Editing a minibinder against an Enterobacteriaceae arginase family protein

The target was an arginase family protein from Enterobacteriaceae, possibly a single domain of it, and the binder was a 70-residue minibinder. All structures and binding effects described here were computed, not measured.

Target sequence: MTDKSKKTIRILFPQWQGGNQELYGFGARLLHWLSPASRSPLHTISVPEFNPDTPEPEEGLLYRRQLLSQHDEAWAVLEKEEPDHIVVFGGDCLVDQAPFAWMNARHNGEMGVLWIDSHPDVKTPRDFTNGHTMVLGNLLGGGDPEFASKVKTPVATSRVMYAGLIEEGLTEQESSV

Starting design: SVLFIMFKAGFFTLTIVLPDDDLDKETLEEIEELADLYDELAETDDEDDYEEILEEAIDVLNNIYERNMV

Predicted structure:
Amino acid sequence: MTDKSKKTIRILFPQWQGGNQELYGFGARLLHWLSPASRSPLHTISVPEFNPDTPEPEEGLLYRRQLLSQHDEAWAVLEKEEPDHIVVFGGDCLVDQAPFAWMNARHNGEMGVLWIDSHPDVKTPRDFTNGHTMVLGNLLGGGDPEFASKVKTPVATSRVMYAGLIEEGLTEQESSV
Amino acid sequence: SVLFIMFKAGFFTLTIVLPDDDLDKETLEEIEELADLYDELAETDDEDDYEEILEEAIDVLNNIYERNMV
Repeated sequence: MTDKSKKTIRILFPQWQGGNQELYGFGARLLHWLSPASRSPLHTISVPEFNPDTPEPEEGLLYRRQLLSQHDEAWAVLEKEEPDHIVVFGGDCLVDQAPFAWMNARHNGEMGVLWIDSHPDVKTPRDFTNGHTMVLGNLLGGGDPEFASKVKTPVATSRVMYAGLIEEGLTEQESSV
Repeated sequence: SVLFIMFKAGFFTLTIVLPDDDLDKETLEEIEELADLYDELAETDDEDDYEEILEEAIDVLNNIYERNMV
């Protein structure tokens, strides 16, 4: 049998538009700075500098075109590299959509997910103009139609463990292995 | 198969995708420690304490990353 090396990539994704907050970009860069030294390739997603003059939403979503472009750039990295493992240094919550959707499709919806989030999935519908609040909805086929259309394999919610369910989720994840 | 770990707090998103079939005991203990630290974050009112706990959580995540992916 031919041995194959596992391939890991790192993605620096200083996206701020999903939360419309400059500090998300700083957060991504700080996480990368703090990370262990690694020989794995680093891919940096091209994100424009923060603009304090908030534009009008584009079809109900702030920065729709920029967010879609950045998603597609991250997707292209994943399609080219075909990694077995990923590290993402982000950024607003929407940075995970491309890596999550891509990896989930690669594993035919059967990957385990530990979702540790200080902002539970949907707090209020009044935040719909900020794309990062819609990530789980997009992955489940709801949310924003244009982002949801990029998710080819539905997420199996039985595989997702949240912060409030971490002890239960770890037990579930262990048994599903 | 893999375990997709998404840690989201403050202005940080740190995501680590690990192999899930061969997680050693130390990594499982660190995942449990991470859950405990997150519960502390949810209960913490003081901004300085919150930042200290968050830094500890990021350190735990980086240990998991280094053990399994570096």

The starting design paired two strands with the target through backbone hydrogen bonds. Its first strand, V2 to K8, ran along target G112 to S118, while its second, F12 to V17, followed target G91 back to H85. Between them, binder F11 rested on target Q21, L23 and Y24. The binder's first helix brought Y38 to target I116, D117 and S118, and its second lay against target L31, P36 and V87. Each trial edited the best design so far, called the working design, and was compared with it.

1. V2I/F11W/I31F was predicted to diminish binding. Binder I2 lost valine's contact with target M103, W11 kept target L23 and Y24 but not Q21, and F31, in the first helix, reached target I116. The pose shifted, and the salt bridge from binder K8 to target D96 disappeared. Together, the bulkier side chains may have unseated the first strand.

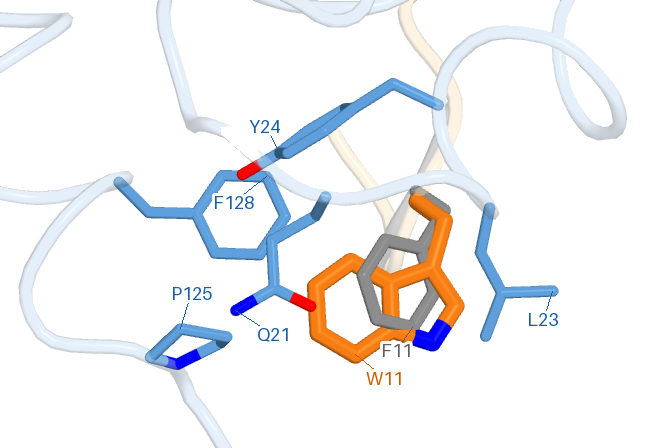
Binder F11W near target Q21, L23 and Y24, with the old side chain gray, the new one orange and target residues blue, as in all close-ups. Here and below, any dashes link polar atoms that lie close in one sampled model; only those that persist from model to model count as bonds in the text.

2. F4L/L28F made the design far less likely to bind, by the model, and left it without a reliable pose. In the first strand, binder F4 had nestled among target P99, F100, M103, M111 and V113, whereas helical L28 had made no consistent target contact. Leucine may have underfilled that hydrophobic pocket, though the added ring at 28 could also have disturbed the binder's fold.

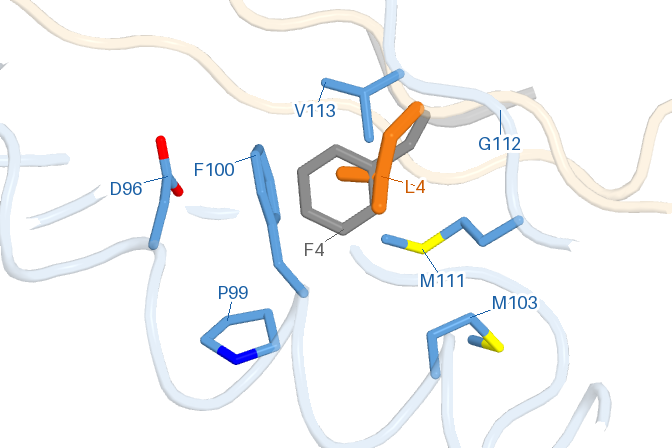
Binder F4L among target P99, F100, M103, M111 and V113.

3. F12M alone was expected to reduce affinity sharply. At the start of the second strand, methionine touched the same target residues as phenylalanine: G27, L30 and L31. Elsewhere, binder K8 lost target D96 and W115, and binder M6 lost target F100. A flat, rigid ring may have braced the binder against this helix better than a flexible chain could.

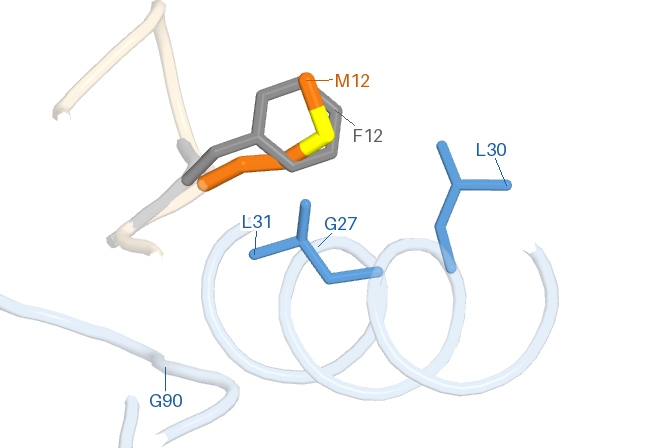
Binder F12M beside target G27, L30 and L31.

4. S1P/F4I/I16E came out far behind in the prediction. No dependable pose emerged, so the new contacts were unknown. Binder S1 and I16 had only grazed the target, leaving the ring at position 4 as a suspect again. However, glutamate at 16 also put a charge into a hydrophobic strand, and the effects could not be separated.

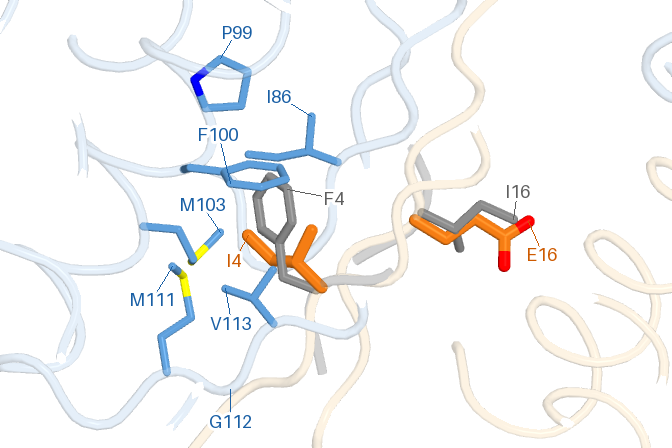
Binder F4I and I16E with target I86, F100, M103 and V113.

5. Y38H was predicted to boost binding. From the first helix, histidine kept tyrosine's packing on target I116, D117 and S118 and its hydrogen bonds to the backbone of the last two, while touching target G164 instead of A163. The smaller polar ring may have fitted this stretch of backbone more easily. Y38H entered the working design.

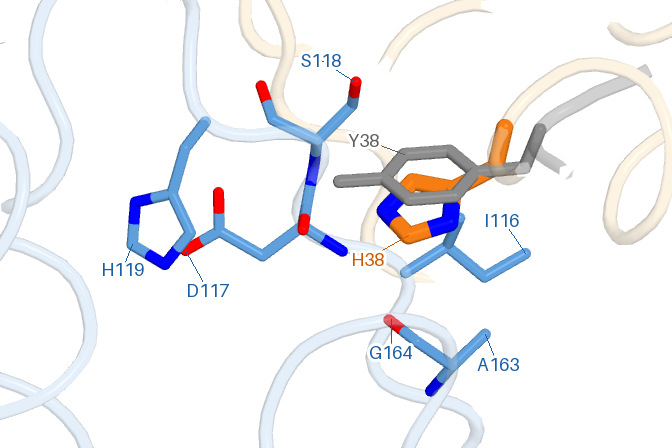
Binder Y38H near target I116, D117, S118, A163 and G164.

6. With F11G/L14M/N68F, the model judged binding less likely. Glycine in the binder's loop only brushed target L23 and Y24, where the ring had rested, and neighboring binder F12 lost target L30. M14 retained leucine's contacts with target L31 and F89, and position 68 still had no stable partner. Lost packing around the loop was a plausible cost.

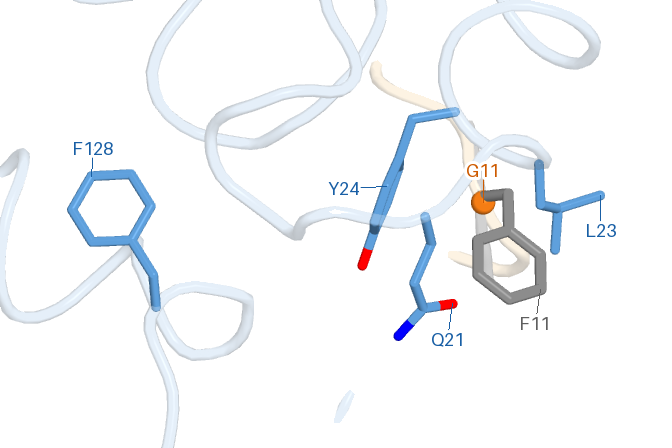
Binder F11G beside target Q21, L23 and Y24.

7. S1G/F11G was predicted to be severely damaging. Binder position 1 had scarcely met the target before and remained peripheral, while G11 again gave up the ring's packing. Both strands loosened, with binder L3, T13 and L14 losing target V113, V95 and L31, respectively. Glycine's flexibility may have contributed, but the contacts did not readily explain so large a drop.

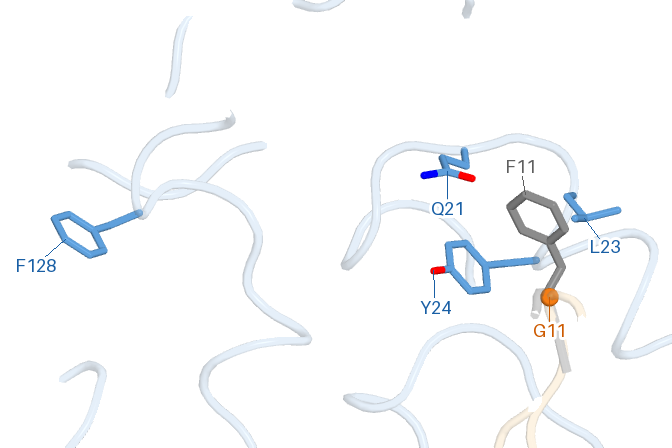
Binder F11G with target Q21, L23, Y24 and F128.

8. I5L/M6H was expected to enhance affinity. In the first strand, L5 added target I116 to isoleucine's contact with target L114. Binder M6 had packed on target D96, F100 and W115; H6 left F100, touched C93 and hydrogen-bonded to both D96 and D117, keeping the backbone pairing. Histidine plausibly gave those carboxylates a polar partner that methionine could not, although neither edit was tested alone. Both were carried forward.

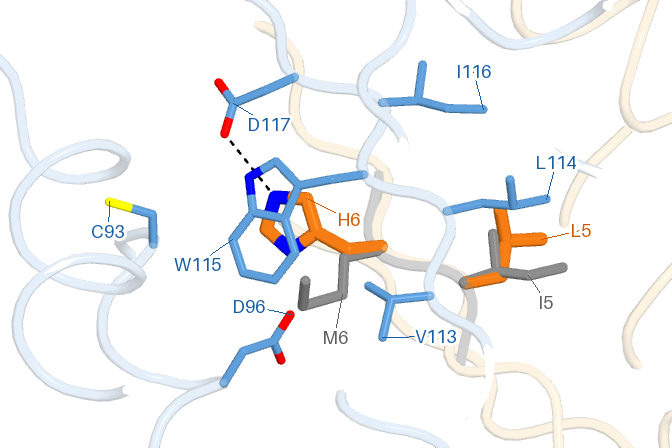
Binder I5L and M6H near target D96, L114, W115, I116 and D117.

9. T15D/L18I/P19R fell far behind the working design in the prediction. Binder T15, in the second strand, had hydrogen-bonded to target D96, and aspartate replaced that bond with neighboring negative charges. Position 18 stayed marginal, while R19 gained a salt bridge to target D84. Repulsion at D96 probably outweighed that gain, and binder V17 also lost its backbone hydrogen bond to target H85.

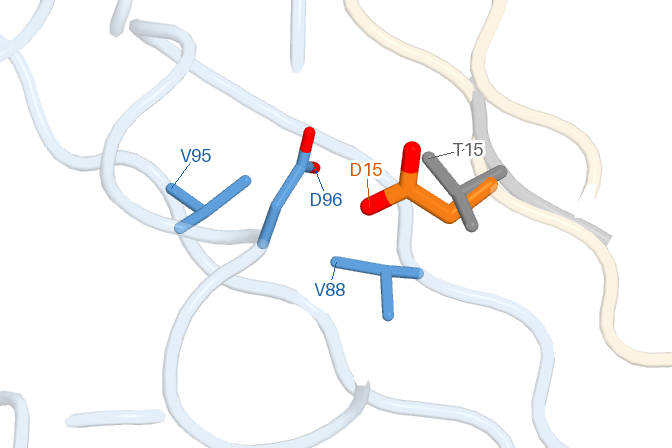
Binder T15D beside target V88, V95 and D96.

10. F11G on its own was predicted to diminish binding. The loop's packing on target Q21, L23 and Y24 dwindled to glancing contacts, and binder L14 lost target L31. With the edit isolated, the ring appeared useful in this working design, perhaps as a cover for the target's hydrophobic side chains.

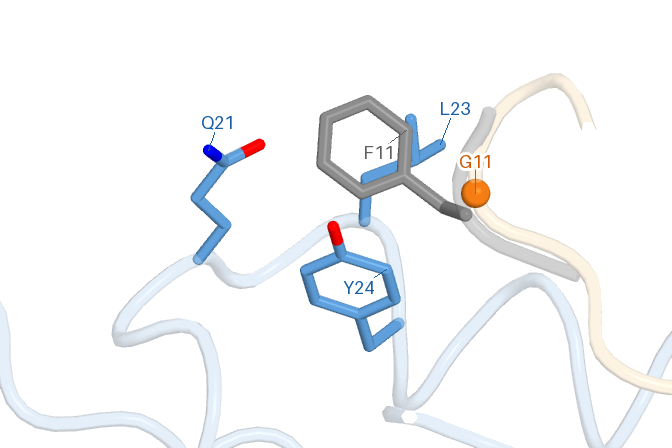
Binder F11G near target Q21, L23 and Y24.

11. F11G/L34V/M69L came out ahead in the prediction. Binder G11 again only skimmed the target, and V34 in the first helix, like the leucine before it, grazed target I116. At the end of the second helix, L69 kept target H85 but exchanged I86 and V87 for T8, while binder V17 gained packing on H85. Since F11G alone had been unfavorable, one or both helix edits apparently compensated, perhaps by reseating the binder. All three joined the working design.

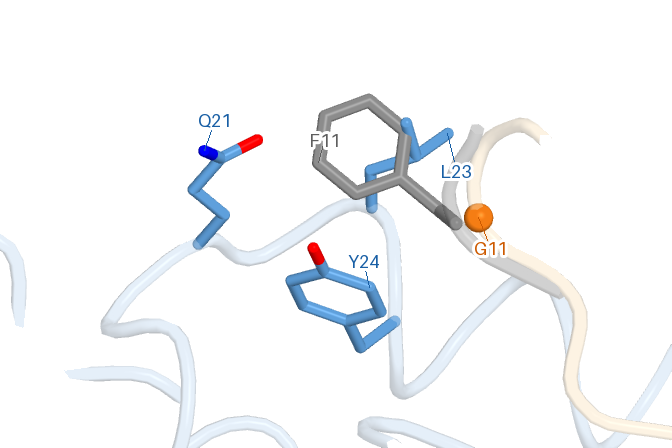
Binder F11G with target Q21, L23 and Y24.

12. L5M was predicted to be tolerated, with essentially no change in binding. Methionine kept target L114 but lost I116, and binder F4 lost target V113. This first-strand position seemed to accept more than one hydrophobic shape, suggesting that its contact with I116 mattered little. The working design kept leucine.

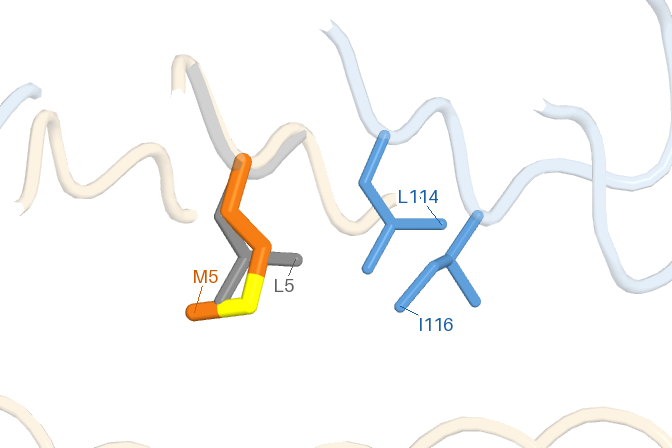
Binder L5M beside target L114 and I116.

13. For N62Q/Y65M, the model expected reduced affinity. In the second helix, binder N62 had hydrogen-bonded to the backbone of target L34; the longer glutamine merely packed on target L34 and P36. M65 kept target V87 but traded tyrosine's contact with P36 for F89. Losing either the short polar link or the ring against proline could have loosened the helix.

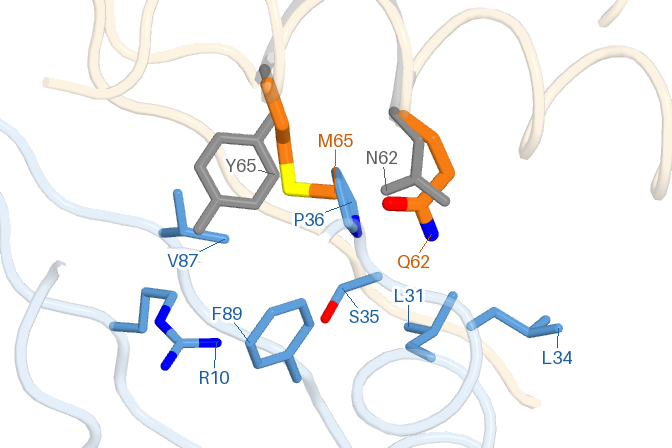
Binder N62Q and Y65M near target L34, P36, V87 and F89.

14. L14D/P19R left the design less likely to bind, by the model. Binder L14 had packed between target L31 and F89, and aspartate kept only L31, placing a charge on a hydrophobic surface. R19 still touched target H85, as proline had, but now lay near the like-charged target K6 without its earlier salt bridge. Either mismatch could have contributed.

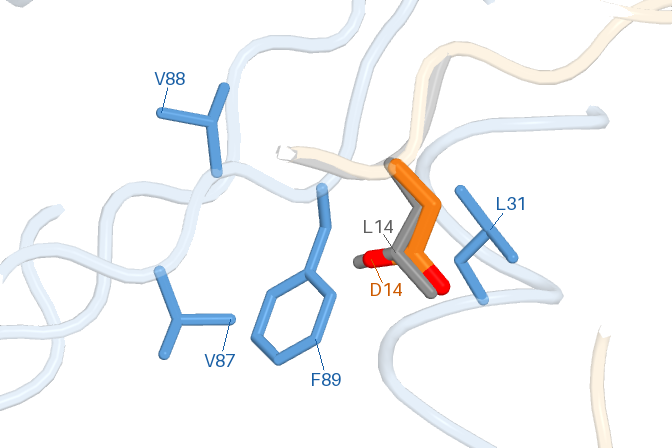
Binder L14D beside target L31, V88 and F89.

15. I16A/L18N/E66K was predicted to be highly damaging, and the model could not place the binder with confidence. Binder I16 and L18 had only light contact with target I86 and H85, while E66 had rested on target P36. These modest contacts did not explain the result. Stripping hydrophobic bulk from the second strand may have weakened the binder's own core, and the charge reversal may also have mattered.

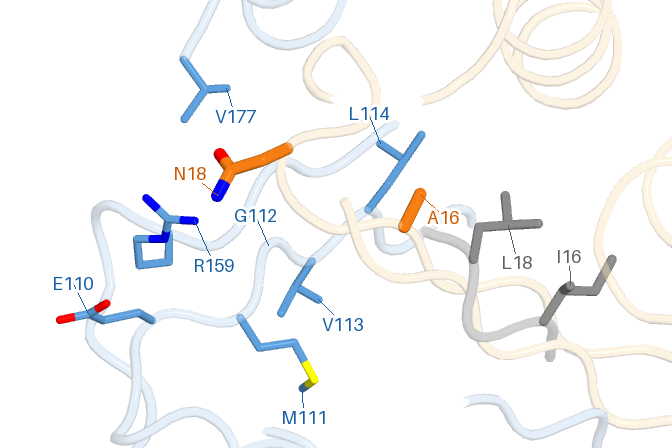
Binder I16A and L18N, laid onto the earlier design's pose, near target M111, G112, V113 and L114.

16. I58M/L69M was expected to reduce affinity greatly. Both methionines preserved the second helix's contacts, M58 with target L31 and M69 with target T8 and H85, and M69 added target V87. Yet binder T13, L14 and V17 lost packing on target V95, L31 and H85, respectively. The branched side chains may have supported the adjacent strand better, though neither change was isolated.

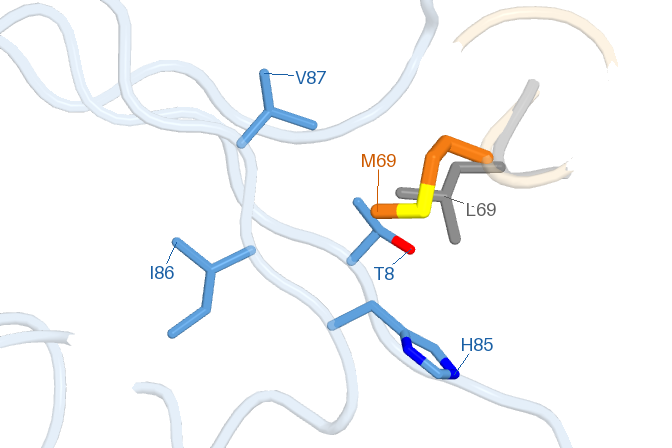
Binder L69M near target T8, H85, I86 and V87.

17. V17A/L18T/E66M came out far behind in the prediction. Alanine kept the backbone pairing with target I86 but lost valine's packing on target H85, I86 and M103 and its hydrogen bond to H85. Binder T18 gained a hydrogen bond to H85, and M66 stayed on target P36. A gap left by the smaller side chain at 17 was a likely cost.

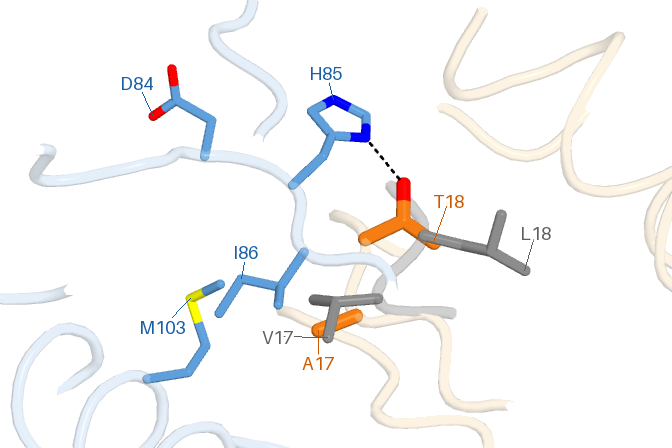
Binder V17A and L18T with target D84, H85, I86 and M103.

18. D39Y left predicted binding about the same. Binder D39, in the first helix, had just brushed target G164, and tyrosine found no lasting contact. A large ring apparently offered little where it had nothing to rest on, and the edit was not kept.

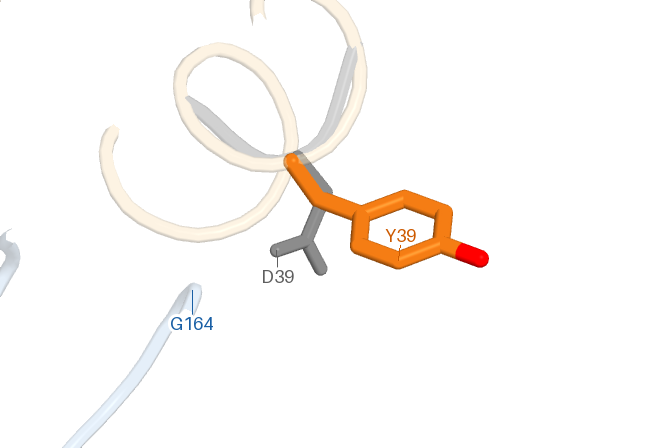
Binder D39Y near target G164.

The best design overall was the one from trial 11, carrying I5L/M6H/F11G/L34V/Y38H/M69L. It was far more likely to bind than the starting design, by the model, and its interface was predicted with confidence.

Final design: SVLFLHFKAGGFTLTIVLPDDDLDKETLEEIEEVADLHDELAETDDEDDYEEILEEAIDVLNNIYERNLV

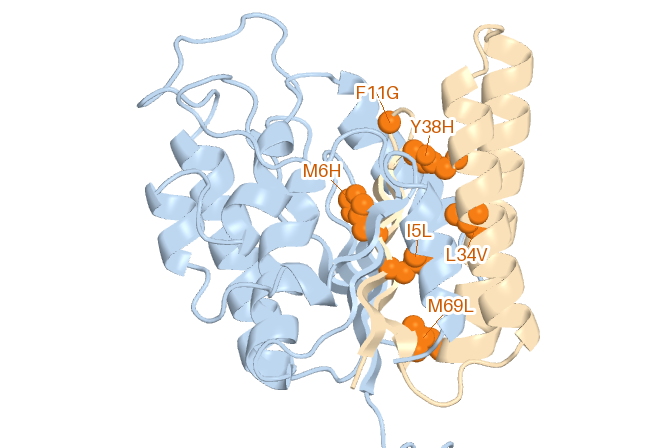
The final complex, with the target pale blue, the binder pale orange and side chains that differ from the start as orange spheres.

Against this target, the predictions favored two backbone-paired strands with well-fitted hydrophobic side chains: phenylalanine at binder positions 4 and 12, leucine at 14 and valine at 17. Position 5 accepted leucine or methionine. Near target D96 and D117, they favored hydrogen-bonding side chains, namely histidine at binder positions 6 and 38 and threonine at 15. In the second helix, they favored keeping I58, N62 and Y65, with leucine at 69. Of these preferences, only those at 5, 12 and 38 rested on single edits.

The predictions argued against a negative charge beside target D96 or on the L31 and F89 patch, and against shrinking the strands' hydrophobic anchors. Glycine at binder position 11 was favored only together with L34V/M69L, so it is best treated as part of that combination.